# An antibody Fv against a molybdopterin synthase sulfur carrier subunit

The surface covered by the starting antibody joined a stretch of exposed backbone, a few hydrophobic side chains and a glycine-rich C-terminal tail. It belonged to the molybdopterin synthase sulfur carrier subunit of Candidatus Acetothermia bacterium. All structures and binding changes described here came from computation, and none was measured.

Target: MRIKVKFFSSFGNLVGTNEAEMELSDGATLAQVMEEVLQRYPQLRQFRKYMVLSVNNRVAEVGIRVREGDVIGIMPPLGGG

Starting Fv: VH: QVQLVQSGAEVKKPGSSVKVSCKASGGSINKYVISWVRQAPGQGLEWMGWIIPIFNLMNYAQKFQGRVIITADESSNTAYMELNSLKSEDTAVYYCAKAPLYDDKPKGRTEYSGFDIWGQGTMVTVSS VL: DIVLTQTPLSLPVSLGDQASISCRSSQSLVNSKGNNILHWYLQKPGQSPKLLIYKASNRYSGVPDRFSGSGSGTDFTLKISRVEAEDLGVYFCSQTFNVLNPTFGAGTKLELK

Predicted starting complex, target first:
Amino acid sequence: MRIKVKFFSSFGNLVGTNEAEMELSDGATLAQVMEEVLQRYPQLRQFRKYMVLSVNNRVAEVGIRVREGDVIGIMPPLGGG
Amino acid sequence: QVQLVQSGAEVKKPGSSVKVSCKASGGSINKYVISWVRQAPGQGLEWMGWIIPIFNLMNYAQKFQGRVIITADESSNTAYMELNSLKSEDTAVYYCAKAPLYDDKPKGRTEYSGFDIWGQGTMVTVSS
Amino acid sequence: DIVLTQTPLSLPVSLGDQASISCRSSQSLVNSKGNNILHWYLQKPGQSPKLLIYKASNRYSGVPDRFSGSGSGTDFTLKISRVEAEDLGVYFCSQTFNVLNPTFGAGTKLELK
Repeated sequence: MRIKVKFFSSFGNLVGTNEAEMELSDGATLAQVMEEVLQRYPQLRQFRKYMVLSVNNRVAEVGIRVREGDVIGIMPPLGGG
Repeated sequence: QVQLVQSGAEVKKPGSSVKVSCKASGGSINKYVISWVRQAPGQGLEWMGWIIPIFNLMNYAQKFQGRVIITADESSNTAYMELNSLKSEDTAVYYCAKAPLYDDKPKGRTEYSGFDIWGQGTMVTVSS
Repeated sequence: DIVLTQTPLSLPVSLGDQASISCRSSQSLVNSKGNNILHWYLQKPGQSPKLLIYKASNRYSGVPDRFSGSGSGTDFTLKISRVEAEDLGVYFCSQTFNVLNPTFGAGTKLELK
């Protein structure tokens, strides 16, 4: 399946792009998407614990299934949390 | 200073929908997190969700998942909250409120935090 | 969910009294930078809430210095050194430590004896 990944705020500068396309196995979870992202962009690995993830503009947990054409958002920690 | 002005009171029947507006002035909504908070008569405050307009990113309280839609329109500097499938227990005052997007500085060097500016509230009454 | 427990729920006072309101969190609200992400609001009858104290102890702009906040971790206190008539209303604590699920205490009604 093909998905789009968007890098928000300082993460776009850190990885050198605001978006990328990825091909993954059908039925992949957001956790598996994130593992592929961190393999491709290892400079993000230090933020894995704190980053905020979204699927189609809504905050999402890593266990959800991702589908063809989904847009994954990756952004730095929000607020004081 | 930023001000948030909400749309007027509404009376609705069960099963219908309401859409409340929250217009900002004195600053762009793209700088903030816009939250929606409601208060049933005689009760406390209940957070419903937020939008980060610059990212077009929404987060909803689990209680309202599937019934609430929060949006923003940059050109009118306005956020919206739509609540569907209304019930009598949805009778409440609905507030919008802003928070800074990034408020985490070293201790002793703080930016404002929390919901620093609130709209005036919108009464929504749901009755048959 | 982070549960905030306020005590008392009702606080009868005379004008000029000192008032003290407690907020206890079900978990620590201290973030990685040492800030306590707990806030205090006053809601007067018929009005929206207004921010008084942010990050446990910082007075918001225009808030009189008779209001002070203290505490750390799980236990927080709001004090009013001399209650004035305009201070009457319901006080809420709130946390945005969990930005994905902000919560409020149930409120403390400050009212005349």

Antibody residues are marked VH or VL and numbered sequentially along each chain; unmarked residues belong to the target. Initially, CDR-H2 lay along N57 to V59 and reached F8, M75 and L78, while CDR-H3 and the light chain held the tail. This design served as the current lead until a mutant outranked it.

## VH I52->S + VH D103->S

Pairing VH I52->S in CDR-H2 with VH D103->S in CDR-H3 made predicted binding far weaker. The isoleucine had rested against L78, and the aspartate had touched G79 and hydrogen-bonded to the G80 backbone. Shorter serines may have loosened both holds on the tail, but the mutant had no reliable pose, and the effects could not be separated.

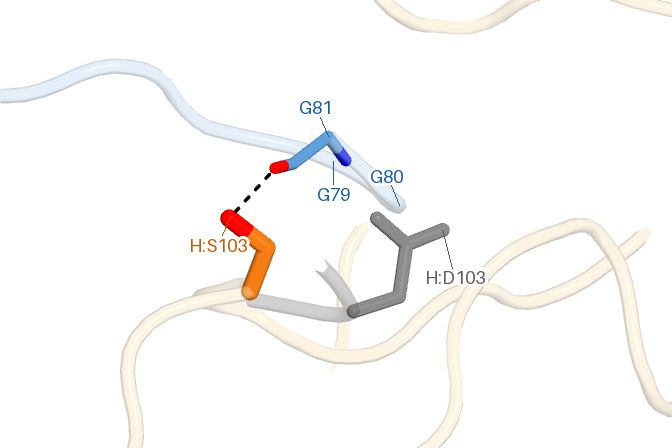
VH D103->S near G79, G80 and G81, with the old side chain gray, the new one orange and target residues blue. Each close-up shows one of several predicted models, with close polar atoms joined by dashes; only those that persist from model to model count as bonds in the text.

## VL N101->S

VL N101->S left predicted binding essentially unchanged. Neither side chain at this CDR-L3 position made lasting contact with the target, and the asparagine was retained.

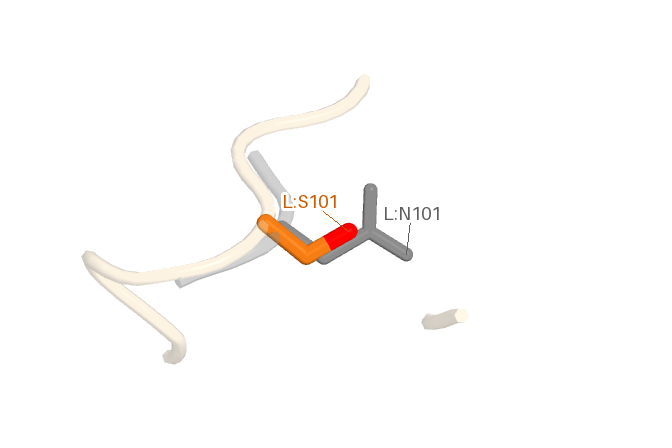
VL N101->S, with no target residue close enough to draw.

## VH L57->Y

VH L57->Y ranked far worse than the current lead. The leucine sat at the center of the CDR-H2 contact, against N57, R58, V59 and M75. No dependable complex emerged with tyrosine, whose longer, rigid side chain may have crowded this site.

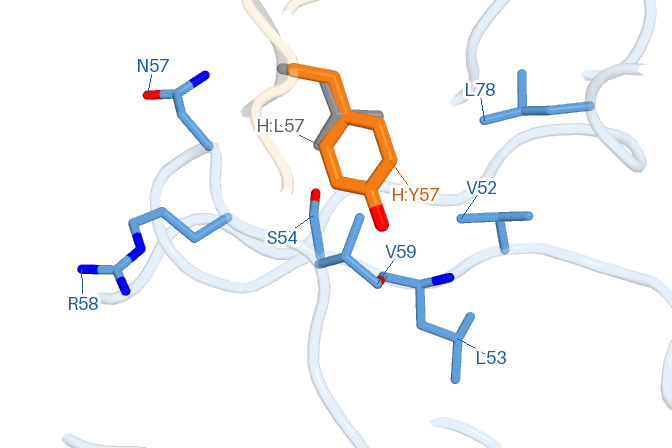
VH L57->Y laid onto the earlier pose, near V52, S54, N57, V59 and L78.

## VH F55->V + VL L100->D

Together, VH F55->V and VL L100->D were computed to be highly unfavorable. The CDR-H2 phenylalanine had met F8, and the CDR-L3 leucine had covered V59. Losing an aromatic contact or putting a charge beside a nonpolar group could each explain why no convincing pose was found.

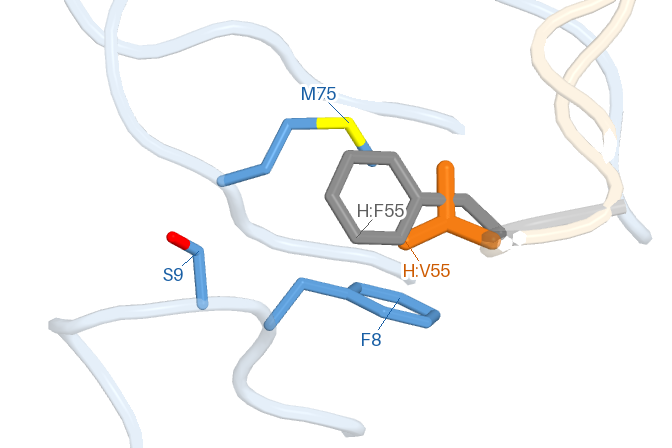
VH F55->V laid onto the earlier pose, near F8, S9 and M75.

## VH G108->I

With VH G108->I in CDR-H3, predicted binding was stronger. Glycine had made no consistent contact, whereas isoleucine nestled against S10, F11, F47 and P76, probably shielding a largely nonpolar patch from water. The pose also shifted: VH D103 gained a hydrogen bond to S9, and VH T110 formed a backbone hydrogen bond with P77 and leaned on L78. This mutant became the current lead.

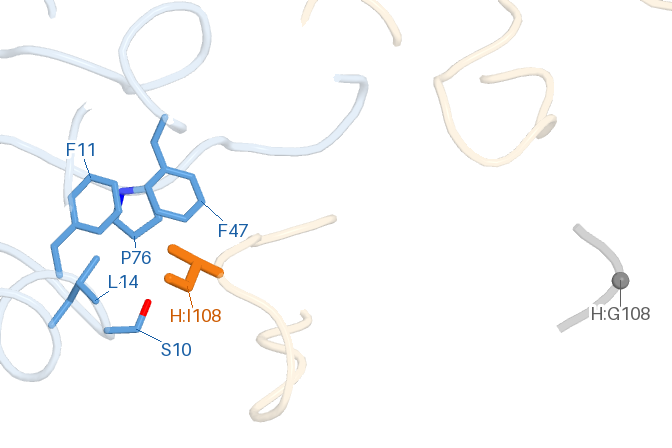
VH G108->I near S10, F11, L14, F47 and P76, with the old binder laid onto the new pose.

## VH L57->Y

Repeated on the current lead, VH L57->Y again ranked far worse. In the shifted pose, leucine lay against V59 and M75. Tyrosine still gave no trustworthy complex, suggesting that the shift had opened no room for it.

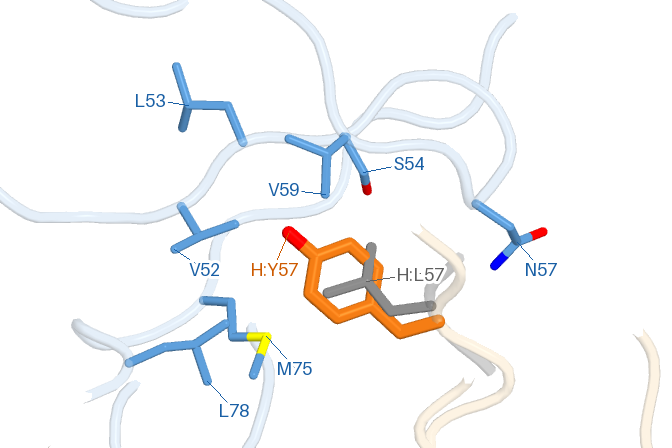
VH L57->Y laid onto the earlier pose, near V52, S54, V59 and M75.

## VH W50->V + VL S32->L

VH W50->V with VL S32->L gave much weaker predicted binding. The CDR-H2 tryptophan had offered L78 a broad face that valine could hardly replace, while the CDR-L1 serine had no regular partner. Loss of the ring was the more obvious suspect, but neither substitution was tested alone, and the pose was uncertain.

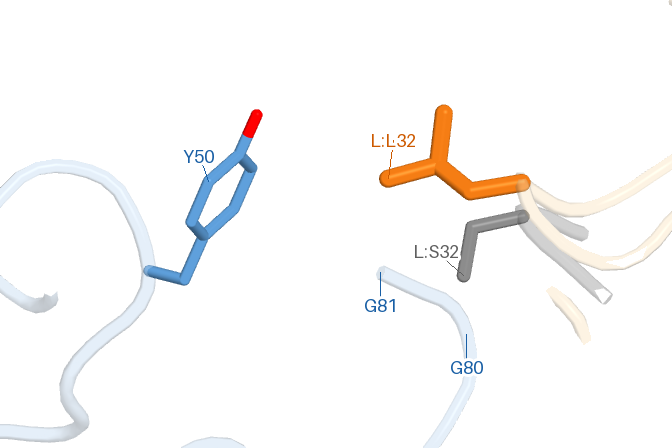
VL S32->L laid onto the earlier pose, near Y50, G80 and G81.

## VH I108->T

VH I108->T was computed to be unfavorable. Threonine kept none of isoleucine's contacts with S10, F11, F47 and P76; elsewhere, VH F55 lost S9 while VH L57 picked up N57. Both side chains are beta-branched, so the patch seemed to need isoleucine's greater reach and nonpolar surface.

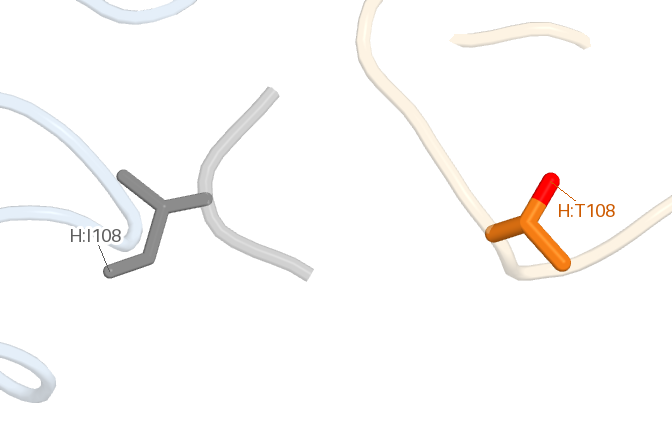
VH I108->T with the old binder laid onto the new pose and no target residue close enough to draw.

## VH L57->P

Predicted binding fell sharply with VH L57->P, and no pose was well supported. Proline probably could not reach V59 and M75 as leucine had. Its ring may also have distorted the backbone beside VH M58, which hydrogen-bonded to the target.

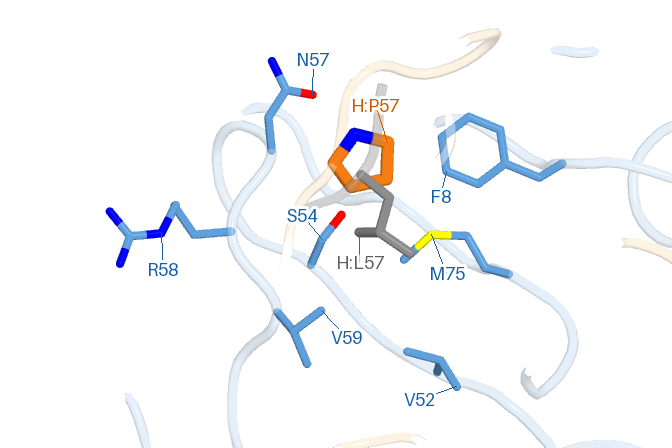
VH L57->P near F8, V52, S54, V59 and M75.

## VH L57->F + VL N31->I

The combination VH L57->F + VL N31->I ranked far below the current lead. It put a ring where leucine had met V59 and M75, and removed a CDR-L1 amide that only grazed G80. With no credible pose, the loss could not be assigned to either change.

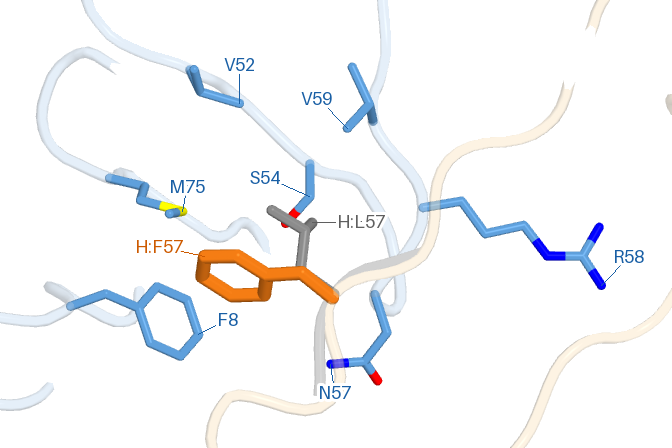
VH L57->F laid onto the earlier pose, near F8, V52, V59 and M75.

## VH L57->G + VL F97->Y

VH L57->G + VL F97->Y was computed to be strongly unfavorable. Glycine removed the side chain covering V59 and M75, and tyrosine added a hydroxyl to a CDR-L3 ring that had just brushed G80. The first was the greater chemical change, but the complex could not be modelled reliably.

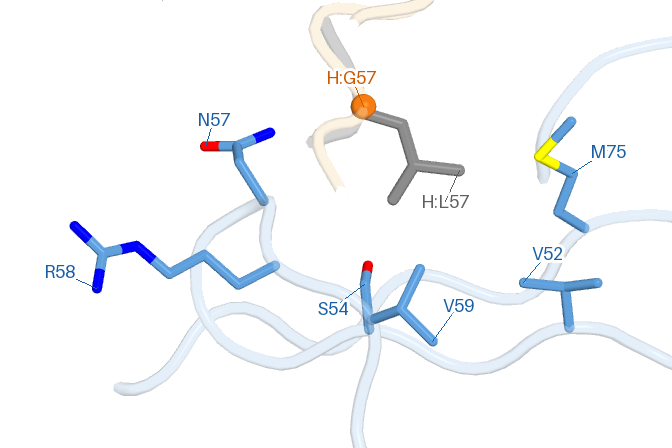
VH L57->G laid onto the earlier pose, near V52, S54, V59 and M75.

## VH L57->G

On its own, VH L57->G also made predicted binding far weaker, so the light-chain change was not needed for the preceding loss. No firm pose remained. Glycine presumably left a gap over V59 and M75 and made the loop more flexible.

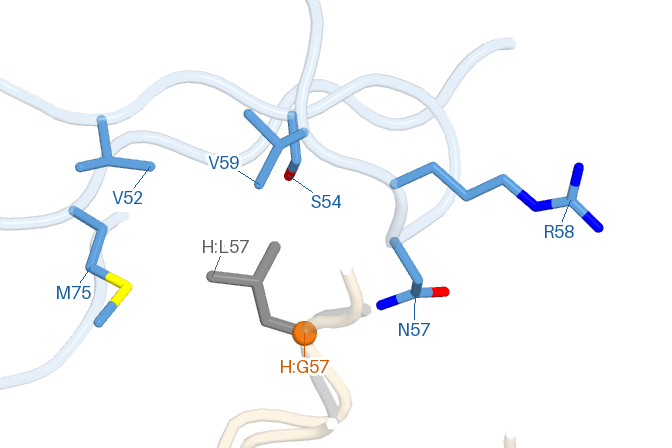
VH L57->G alone, laid onto the earlier pose, near V52, S54, V59 and M75.

## VH N59->I

VH N59->I ranked much worse. The CDR-H2 asparagine had lain against V59, seemingly a good partner for isoleucine, yet the mutant found no convincing placement. The contacts did not explain this result.

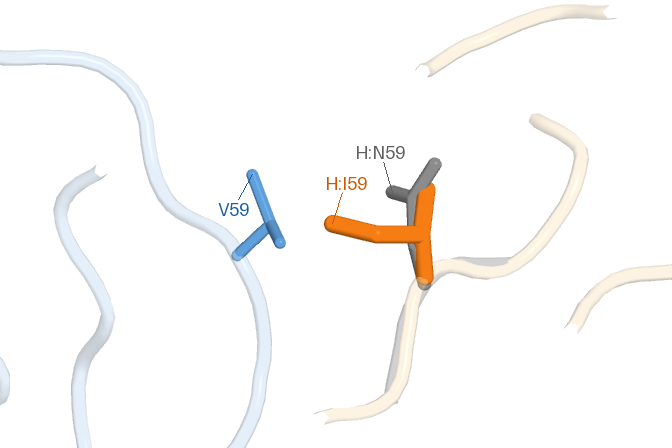
VH N59->I laid onto the earlier pose, beside V59.

## VH L57->F

Taken alone, VH L57->F was computed to be very unfavorable, again without a dependable pose. Phenylalanine lacks tyrosine's hydroxyl, so polarity alone could not explain the losses here. With both rings, proline and glycine all ranking far lower, the site at V59 and M75 appeared to select for leucine's size and shape.

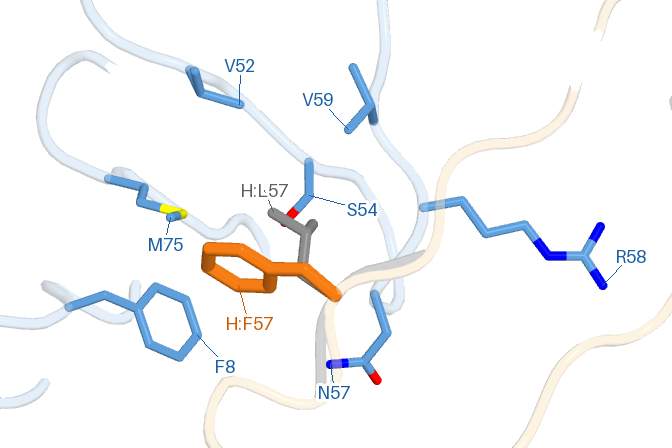
VH L57->F alone, laid onto the earlier pose, near F8, V52, V59 and M75.

## VH M58->N

After VH M58->N, predicted binding was far weaker. This CDR-H2 methionine had touched N57 and formed main-chain hydrogen bonds with N57 and V59. Asparagine has the same backbone groups, so the lack of a reliable pose hinted that methionine's side chain helped position them.

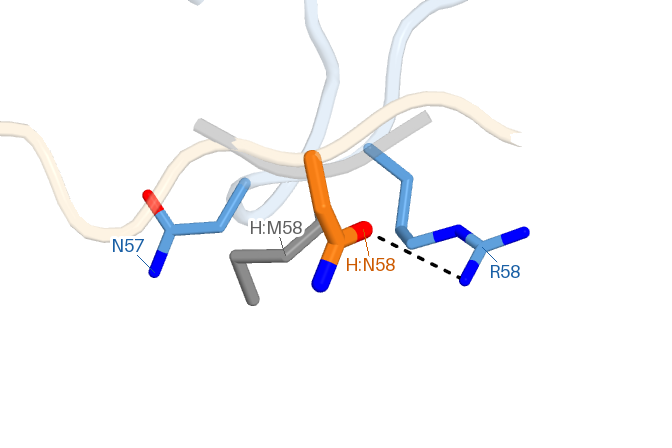
VH M58->N near N57 and R58.

## VL N31->S

VL N31->S ranked worse than the current lead. Locally, only a glancing contact with G80 disappeared. Farther away, however, VH D103 lost its hydrogen bond to S9, VH I108 left F11, and VH T110 lost its backbone bond to P77. The asparagine may therefore have helped seat CDR-H3 indirectly.

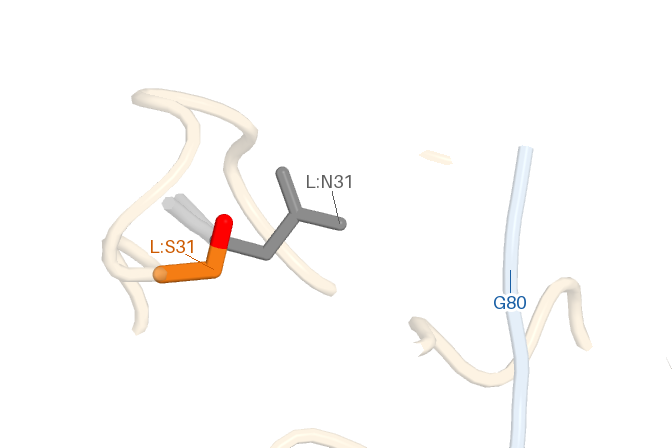
VL N31->S near G80.

## VH I108->F + VH T110->I

With VH I108->F + VH T110->I, both in CDR-H3, predicted binding was far stronger. Phenylalanine kept S10, F11 and F47 and reached L14 in place of P76. The new isoleucine preserved threonine's contact with L78 and its backbone bonds to P77 and G79, while adding M75 and P76. VH K105 also met S10 and formed a backbone hydrogen bond there, and VH Y112 gained L78 as VH I52 lost it.

The larger nonpolar side chains seemed to share out the patch and cover it more fully, although neither could be credited separately. Both were carried forward in the current lead.

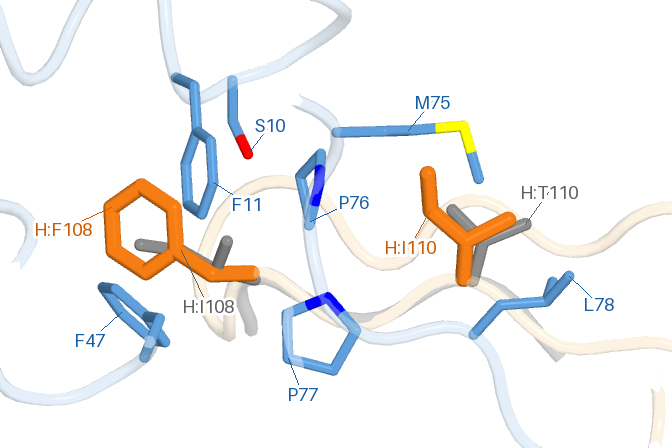
VH I108->F + VH T110->I near S10, F11, F47, M75, P76, P77 and L78.

## VH N59->F

VH N59->F was computed to be highly unfavorable, leaving no well-supported pose. Like isoleucine before it, phenylalanine replaced the small amide beside V59 with a bulkier, nonpolar group. Crowding or lost polarity could account for both results, though the contacts established neither.

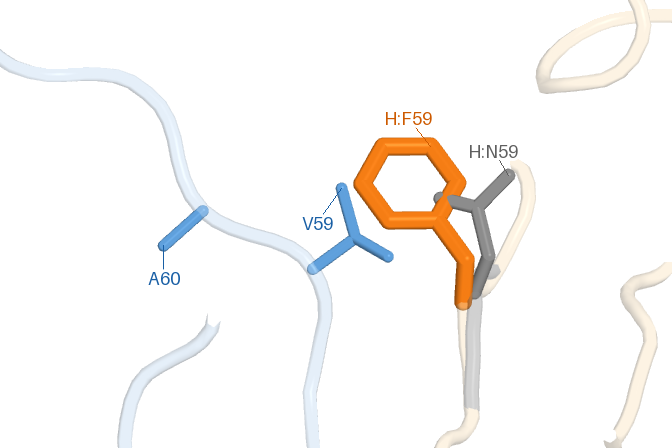
VH N59->F laid onto the earlier pose, near V59 and A60.

## What the predictions favor

The best design carried VH G108->F + VH T110->I relative to the start. It ranked far better than the starting Fv, and its interface was predicted with confidence.

Final Fv: VH: QVQLVQSGAEVKKPGSSVKVSCKASGGSINKYVISWVRQAPGQGLEWMGWIIPIFNLMNYAQKFQGRVIITADESSNTAYMELNSLKSEDTAVYYCAKAPLYDDKPKFRIEYSGFDIWGQGTMVTVSS VL: DIVLTQTPLSLPVSLGDQASISCRSSQSLVNSKGNNILHWYLQKPGQSPKLLIYKASNRYSGVPDRFSGSGSGTDFTLKISRVEAEDLGVYFCSQTFNVLNPTFGAGTKLELK

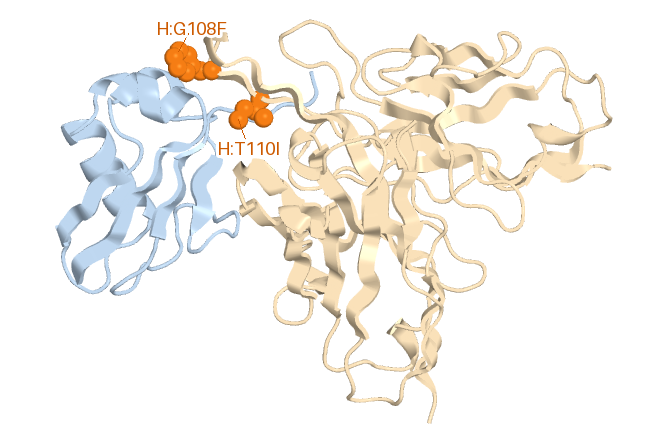
The final complex, with the target pale blue, the binder pale orange and side chains that differ from the start as orange spheres.

The predictions favored large nonpolar side chains in CDR-H3: phenylalanine at VH 108 against S10, F11, L14 and F47, together with isoleucine at VH 110 over M75, P76 and L78. Glycine or threonine at VH 108 left that patch unused.

In the modelled complex, VH W50, VH Y112 and VL V99 surrounded L78, and VH F55 met F8. The terminal glycines, having no side chains, were held through backbone hydrogen bonds from CDR-H3, VL N35 and VL K55.

Along N57 to V59, the predictions favored keeping CDR-H2 as it was, with leucine at VH 57, methionine at VH 58 and asparagine at VH 59. The changes to avoid were aromatic rings, proline or glycine at VH 57, asparagine at VH 58, bulky hydrophobes at VH 59 and serine at VL 31. Added nonpolar bulk improved predicted binding where it reached uncovered nonpolar surface, but not where CDR-H2 already lay against the target.